Researcher: The binder covers a largely hydrophobic surface of the START domain-containing coenzyme Q-binding protein COQ10 from Malassezia. Its helix lies among the target's helices and sheet, while one of its strands pairs with a target strand.

The target sequence is MTSYSAEELYDIVSDVDSYNQFVPYCTGSRVLGPSKSSEARRNDQGASKIVDAELTIGFSALRESYVSEVSMRPNEWVLAKAKPSPLFQELRTAWRFRPLPASPSASFPRTEVNFTLSFAFSNPLYATIAGQVFEKLSGSMIDAFRTRSESVYGRRR

The starting 67-residue minibinder is MSIEEITMLIVAIFRMLAGTAIAIIRKSNGRLRLKYAEFTMEQEPDTLRGRLEMKFVAPEEDEEEEE

Predicted complex (target, then binder):
């Protein structure tokens, strides 16, 4: 039986160095070191870890990198905030893991996972492209997570 | 950079982020199911902002253990 606790999911999400091994289009991923931003000073008091991480996107001849400040609270959340670039003004992902109460009918730990992606584009051409792409990809993500075991009628009459 | 190259890069970035989410959730061996998804976009004078939120939980509606 394979079930994932909040700790196991957090460990996967927080291991940015490994992303290039399994994430499509990610041809490079590495932690650069502790972040020195003013936001990092706030997290020193909470014992949270804040690093800068570089992700490289590559396909054929296209290769671009961007750096994110990745803030982490063990077993609770991971926030990746990309530094601004000519391509985008803001790109954020947030993962939150919330353990659900144990239940006599549940034989394994259950976790609620919240994933949020936020973006901002200020170039009018890039914004037009991103809006269309993001809408289509969001639909594809939702479809990818639907299960074959769903018994509810999934199409409107 | 041409319009095609910019389009491919934006697609690749979003597919990378979506692929990360899919890969992580798939490590739950299908025990996490999508409970909630919300997609919003807001066009400001000079900025397009967007947000996707997805929430996953272990299914309670599967009947495999209720018999």
């Amino acid at each position: 039986m394979t079930s994932y606790s909040a700790e196991e999911l957090y460990d996967i999400v927080s291991d940015v160095d490994s992303y290039n091994q399994f994430v499509p289009y990610c041809t490079g991923s590495r932690v650069l070191g502790p972040s020195k931003s003013s936001e990092a000073r706030r997290n020193d008091q909470g014992a949270s870890k804040i690093v800068d991480a570089e992700l490289t996107i590559g396909f054929s001849a296209l290769r671009e990198s961007y750096v994110s400040e990745v803030s982490m609270r063990p077993n609770e959340w991971v926030l990746a905030k990309a530094k601004p670039s000519p391509l985008f003004q803001e790109l954020r992902t947030a993962w939150r893991f919330r353990p659900l109460p144990a239940s006599p009918s549940a034989s394994f730990p259950r976790t609620e996972v919240n994933f949020t992606l936020s973006f901002a584009f200020s170039n009018p051409l890039y914004a037009t492209i991103a809006g269309q792409v993001f809408e289509k990809l969001s639909g594809s993500m939702i479809d990818a997570f639907r299960t074959r075991s769903e018994s509810v009628y999934g199409r409107r009459r | 950079m041409s319009i095609e190259e910019i389009t491919m890069l934006i697609v690749a970035i979003f597919r990378m982020l979506a692929g990360t989410a899919i890969a992580i959730i798939r490590k739950s061996n299908g025990r996490l199911r999508l409970k909630y998804a919300e997609f919003t976009m807001e066009q400001e004078p000079d900025t397009l902002r967007g947000r996707l939120e997805m929430k996953f939980v272990a299914p309670e509606e599967d009947e495999e253990e209720e018999e």

Modeller: All structures here are computed, and each mutation's effect is deduced from how a model rates the interface, not from measurement. Each variant is compared with the working design, the best so far.

Researcher: What does I10A+A21P+E67Q do to the binder? In its helix, I10 touches target L87, Y126, I129, A130 and V133, and A21 touches target W95 and F115. E67 has no steady partner.

Modeller: It is predicted to stabilize the complex and becomes the working design. A10 only grazes target L87 and F121, P21 keeps both aromatic partners, and Q67 stays free. Binder I13 and L48 gain target F88 and F121, respectively, so less bulk may let the binder settle differently, though no mutation can be credited alone.

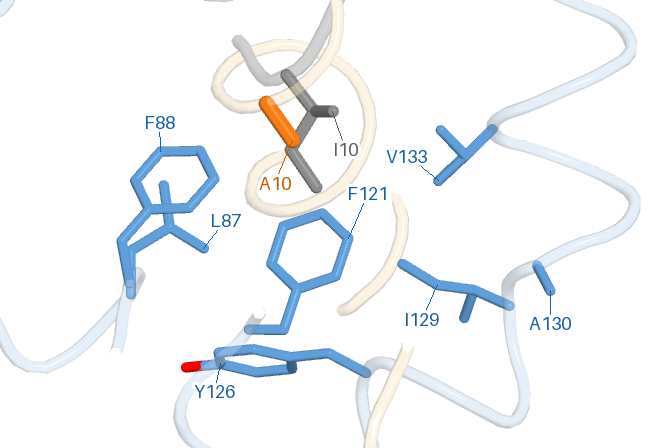
I10A near target L87, Y126 and V133, with the old side chain gray, the new one orange and target residues blue. These views use one predicted model apiece and draw its polar contacts as dashes; the description keeps to bonds found in a majority of the models.

Researcher: And G19K+P21V+S28A, all in the helix? G19 skims target P24 and M141, P21 meets W95 and F115, and S28 brushes S3, L9 and I12.

Modeller: Predicted binding is weaker. K19 reaches target P24, V21 adds M141 and F145, and A28 meets Y4. Binder T47 and L48 lose contacts with target F121, so extra helix bulk may shift the strand.

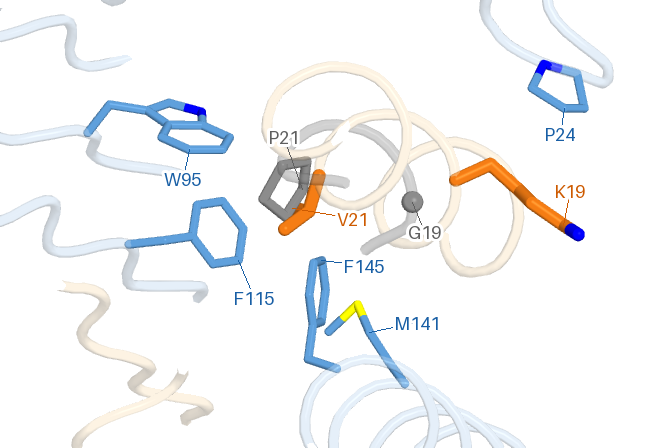
P21V and G19K with target P24, W95, F115 and F145.

Researcher: What about I6L+L52V? Helix residue I6 touches target Y126. Strand residue L52 pairs with target L117 and contacts F145.

Modeller: This is expected to reduce affinity. L6 retains target Y126 and V52 stays paired, but loses F145, perhaps because valine is shorter.

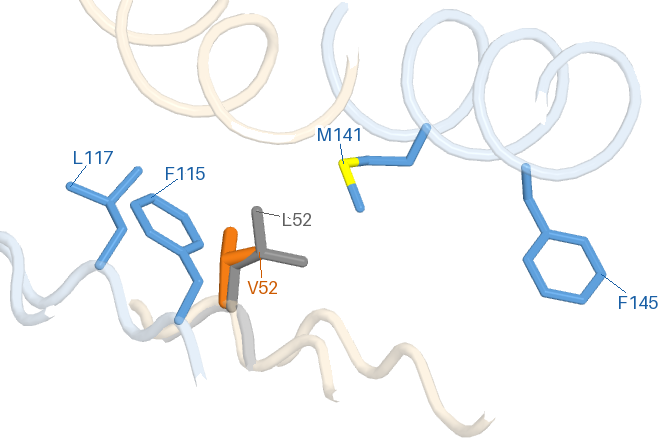
L52V with target L117 and F145.

Researcher: In the helix, F14 rests against target L117, F119 and L137, and I24 against I12, V13, F22 and W95. How does F14Y+I24V fare?

Modeller: It is predicted to destabilize the complex greatly, leaving no reliable binding arrangement. Burying a hydroxyl or trimming a hydrophobic side chain could each be costly.

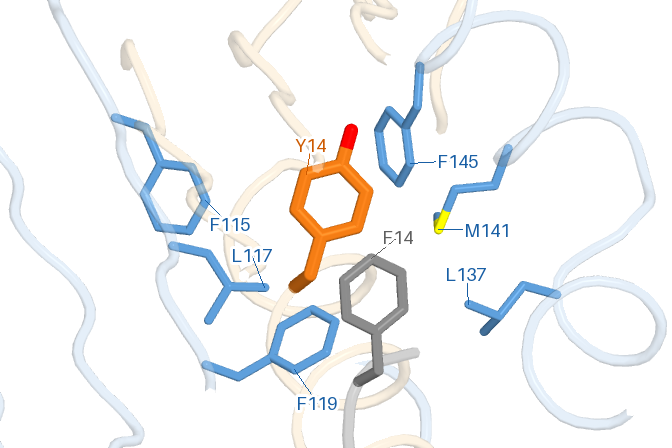
F14Y with target L117, F119 and L137, the variant overlaid on the earlier pose.

Researcher: Then R49Y+E63N? Strand residue R49 forms a salt bridge with target E90 and touches A120. Tail residue E63 has no lasting contact.

Modeller: Predicted binding weakens. Y49 keeps target A120 and N63 remains free, making the lost salt bridge the likelier cause.

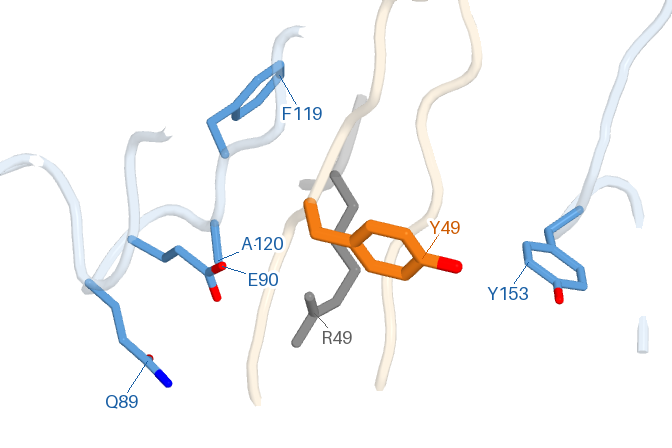
R49Y with target E90 and A120.

Researcher: Consider L9Y+F14Y+R31K. Helix residue L9 touches target L62, E64 and L87, F14 has its hydrophobic site, and loop residue R31 touches target Y4.

Modeller: Expected affinity falls sharply, and the model cannot place the binder with confidence. F14Y is again suspect, though the larger Y9 could also crowd its neighbors.

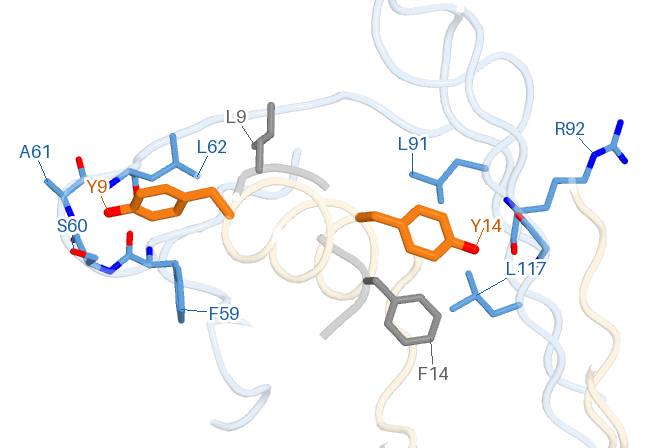
F14Y and L9Y with target F59, L62 and L117, the variant overlaid on the earlier pose.

Researcher: What of L48N+R51N+E61K? L48 pairs with target F121 and contacts A127 and A130. R51 skims the target strand from T116 to F119, and tail residue E61 grazes S105 and A106.

Modeller: Predicted binding is much weaker. N48 hydrogen-bonds to target F121 and meets P124 but leaves both alanines. N51 still makes little contact, and K61 finds target F108. Polar bonding probably cannot replace leucine's hydrophobic cover.

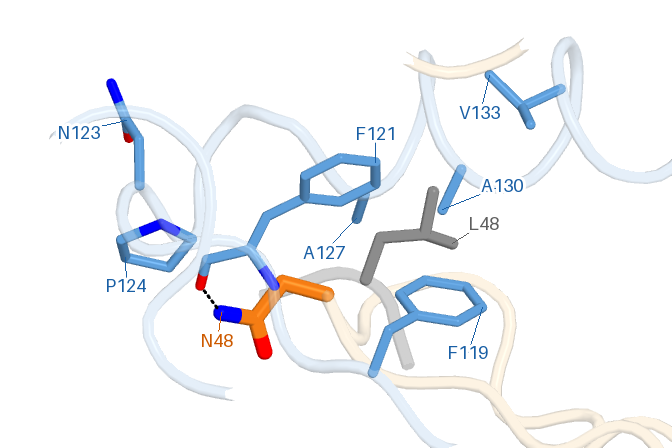
L48N with target F121, P124, A127 and A130.

Researcher: How about I24V+F39L? I24 sits by target I12, V13, F22 and W95, and strand residue F39 against F119, F134 and F145.

Modeller: The pair is predicted to destabilize the complex severely, with no trustworthy pose. Both shrink hydrophobic side chains, plausibly leaving gaps.

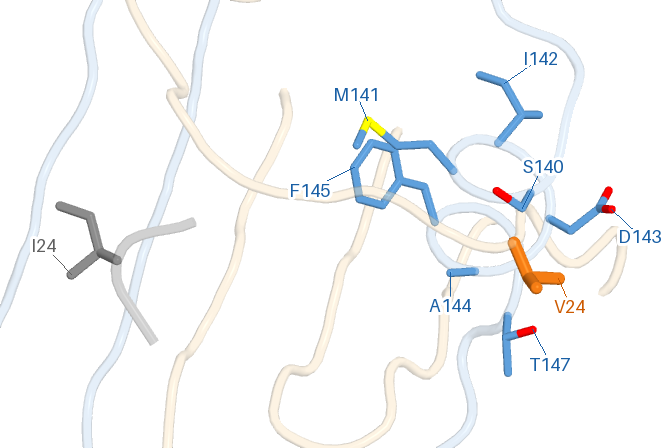
I24V with target M141, I142 and F145, the variant overlaid on the earlier pose.

Researcher: Take K27I+L52I+E60R. Helix residue K27 touches target I12 and F22, L52 touches L117 and F145, and tail residue E60 forms a salt bridge with R110.

Modeller: That is expected to reduce affinity. I27 keeps its partners, but R60 puts positive charge beside target R110. I52 loses target F145 as valine did, suggesting that branching near the backbone fits poorly here.

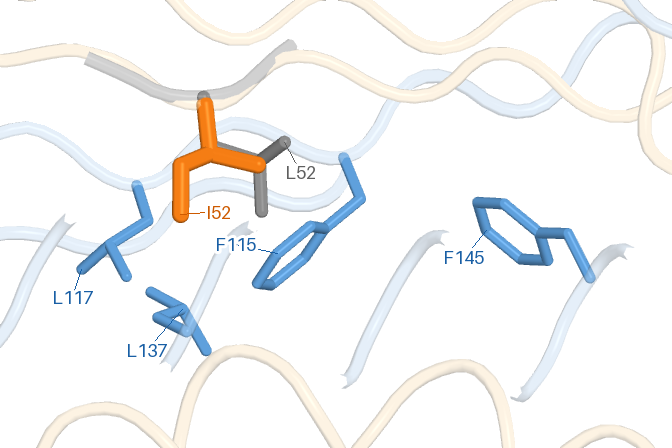
L52I with target L117 and F145.

Researcher: And I6A+M16Q+M41P? I6 meets target Y126, helix residue M16 meets Y25, C26, L55, I57 and Y66, and strand residue M41 meets F119 and F134.

Modeller: Predicted binding is far weaker, and the binder's position becomes uncertain. Glutamine brings polarity into a hydrophobic pocket, alanine removes bulk, and proline may disrupt the strand. Any could contribute.

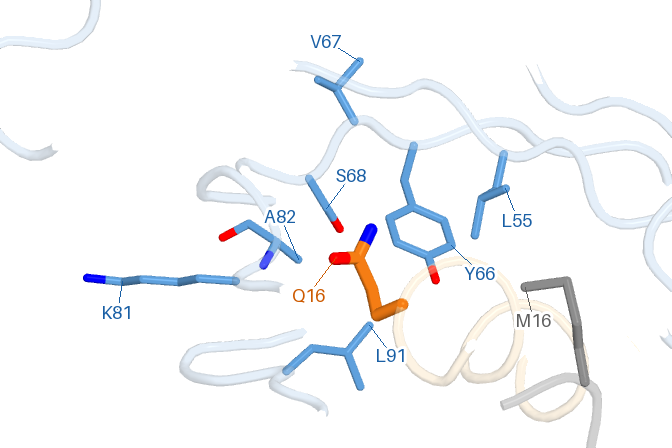
M16Q with target L55, Y66 and L91, the variant overlaid on the earlier pose.

Researcher: In the strands, A37 grazes target A144, F145 and R148, M41 contacts F119 and F134, and E53 hydrogen-bonds to N114 and touches T116. What follows from A37K+M41W+E53L?

Modeller: A large predicted destabilization, without a dependable pose. Lysine and tryptophan may be too bulky, and leucine's side chain cannot hydrogen-bond.

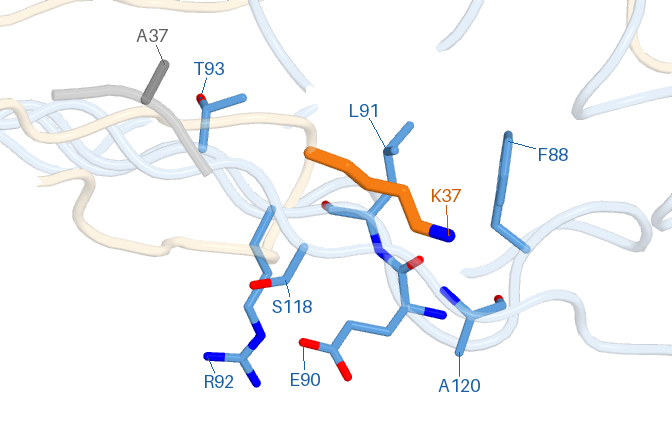
A37K with target F88, E90 and R92, the variant overlaid on the earlier pose.

Researcher: What about F14Y+T20F+P21W? F14 lies on target L117, F119 and L137, T20 on V23, and P21 on W95 and F115.

Modeller: Affinity is expected to drop steeply. Y14 hydrogen-bonds to target S138 but leaves L117 and F119. F20 adds target Y19 and W95, and W21 adds M141 and F145. Binder L17 loses target L91, hinting that the larger rings displace the helix.

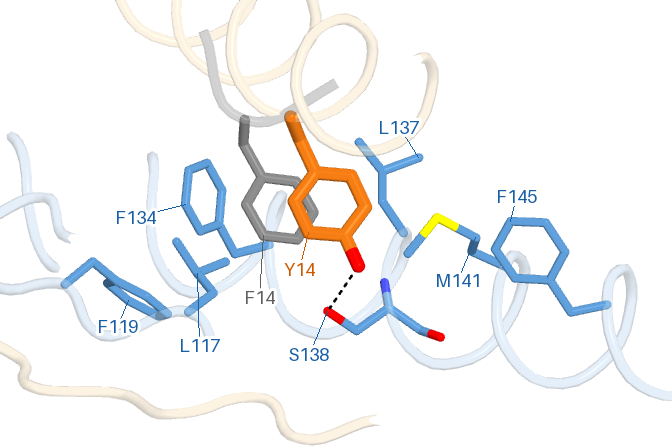
F14Y with target L117, F119, L137 and S138.

Researcher: And R49E+F56R? R49 has its salt bridge to target E90, while strand residue F56 pairs with and rests on target V113.

Modeller: Predicted binding becomes much weaker, with no convincing placement. E49 would face a like charge, and R56 would bring charge to a hydrophobic contact.

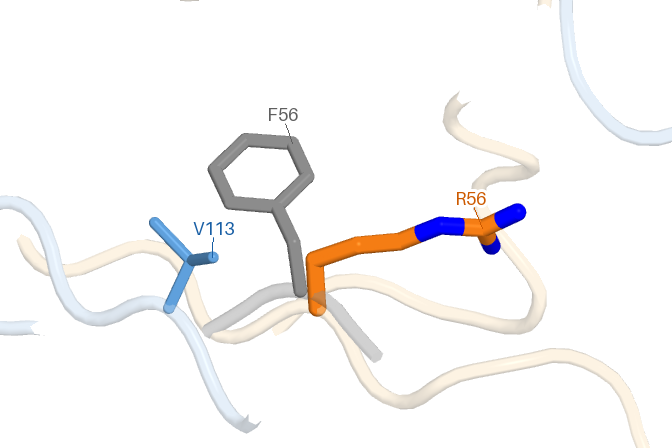
F56R with target V113.

Researcher: How does R49L+K55I+E63A compare? R49 engages target E90 and A120, K55 skims E112, V113 and N114, and E63 is free.

Modeller: It is predicted to destabilize the complex markedly, and no pose is reliable. Each R49 replacement removes the positive charge, which may matter, although other mutations always accompany it.

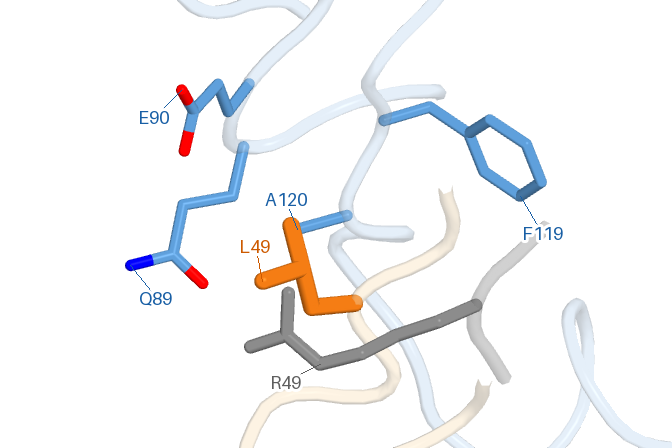
R49L with target E90 and A120.

Researcher: What does E53H+M54W do? E53 contacts target N114 and T116. M54 pairs with target F115 and lies against F145.

Modeller: Expected affinity is greatly reduced. H53 keeps the hydrogen bond but loses target T116, while W54 stays paired and contacts M141 and F145. These contacts do not explain so large a loss.

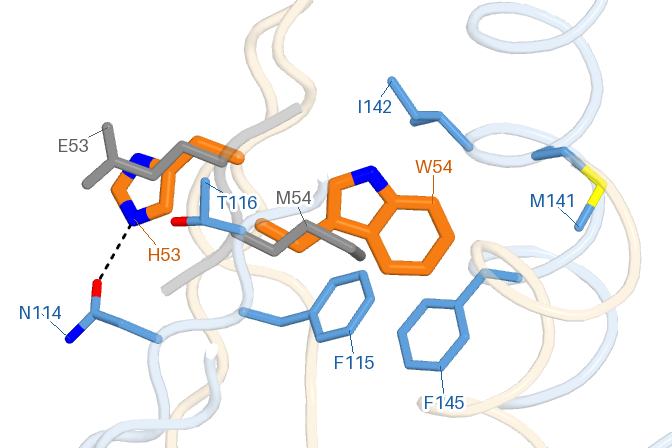
M54W and E53H with target N114, F115, M141 and F145.

Researcher: Then M1R+E66D, at the binder's ends? M1 brushes target E64, and E66 has no steady partner.

Modeller: Predicted binding is stronger, and this becomes the working design. R1 forms a salt bridge with target E64 while D66 stays free, so the new charge pair is the likelier reason.

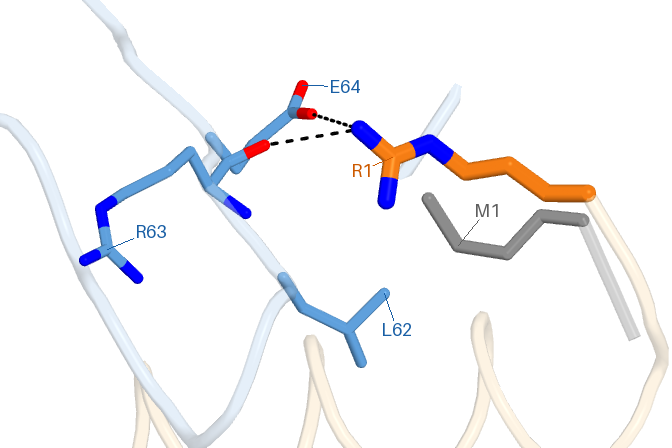
M1R with target L62, R63 and E64.

Researcher: And G50R+M54H? G50 pairs with target F119, and M54 pairs with F115 and touches F145.

Modeller: These are predicted to destabilize the complex strongly, leaving the pose unresolved. Arginine may not fit where glycine sat, and histidine, like tryptophan, may suit this site less than flexible methionine.

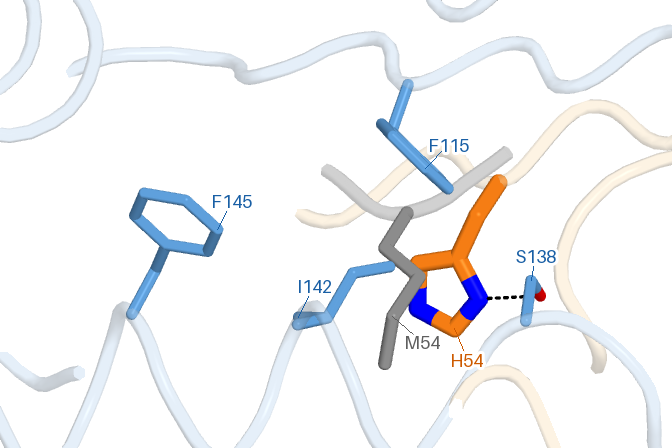
M54H with target F115, I142 and F145.

Researcher: What about A12L+E60P? Helix residue A12 touches target F59, and E60 has its salt bridge to target R110.

Modeller: The pair is expected to enhance affinity and is carried forward. L12 spans target Y25, I57, F59 and L62, probably filling spare hydrophobic space. P60 gives up the salt bridge and meets target Y153, so that bridge appears dispensable.

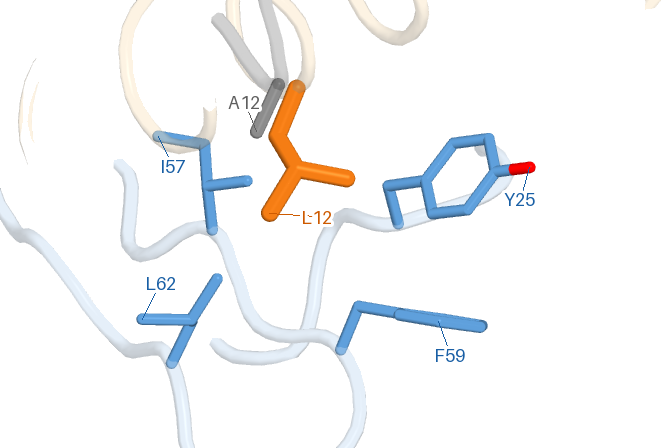
A12L with target Y25, I57, F59 and L62.

Researcher: And R33E+F39W in the strand? R33 grazes target S149 and Y153, while F39 contacts F119, F134, E135 and S138.

Modeller: Predicted binding is far weaker. E33 has no steady partner, and W39 lies against target S138 and I142, away from both phenylalanines. With the F39L variant, this suggests a site sized for phenylalanine.

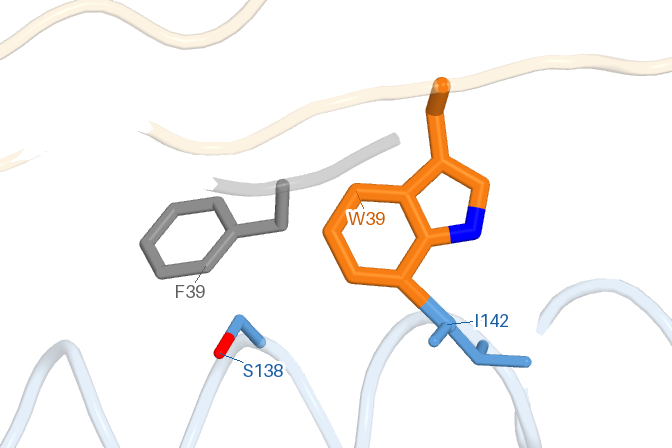
F39W with target S138 and I142, the old binder overlaid on the new pose.

Researcher: Which design is best overall?

Modeller: The one carrying M1R+I10A+A12L+A21P+E60P+E66D+E67Q. Its modelled interface is confident, and its predicted binding is much stronger than at the start.

Its sequence is RSIEEITMLAVLIFRMLAGTPIAIIRKSNGRLRLKYAEFTMEQEPDTLRGRLEMKFVAPPEDEEEDQ

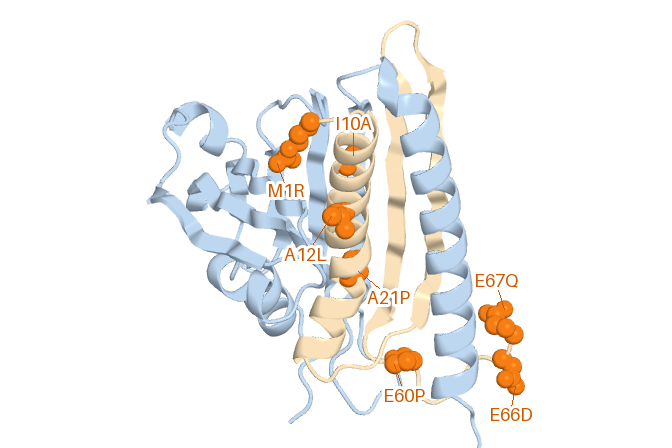
The final complex, with the target pale blue, the binder pale orange and side chains that differ from the start as orange spheres.

Researcher: What does this target want from a binder?

Modeller: The predictions favor a closely fitted hydrophobic helix. Binder L12 and M16 cover the patch around target Y25 and I57, F14 meets target L117 and F119, and I24 meets target F22 and W95. Compact residues suit binder positions 10 and 21.

They also favor backbone pairing from binder L48 to F56 along the target strand from F121 to V113, with leucine at binder 48 and 52, glycine at 50, methionine at 54 and phenylalanine at 56. Binder F39 and M41 add hydrophobic cover, while R1 and R49 complement target E64 and E90.

Since mutations come in groups, single-position preferences remain inferences. The predictions argue against polar groups at binder 14, 16 and 48, shrinking 24, resizing 39, large rings at 20, 21 and 54, valine or isoleucine at 52, and removing the positive charge at 49.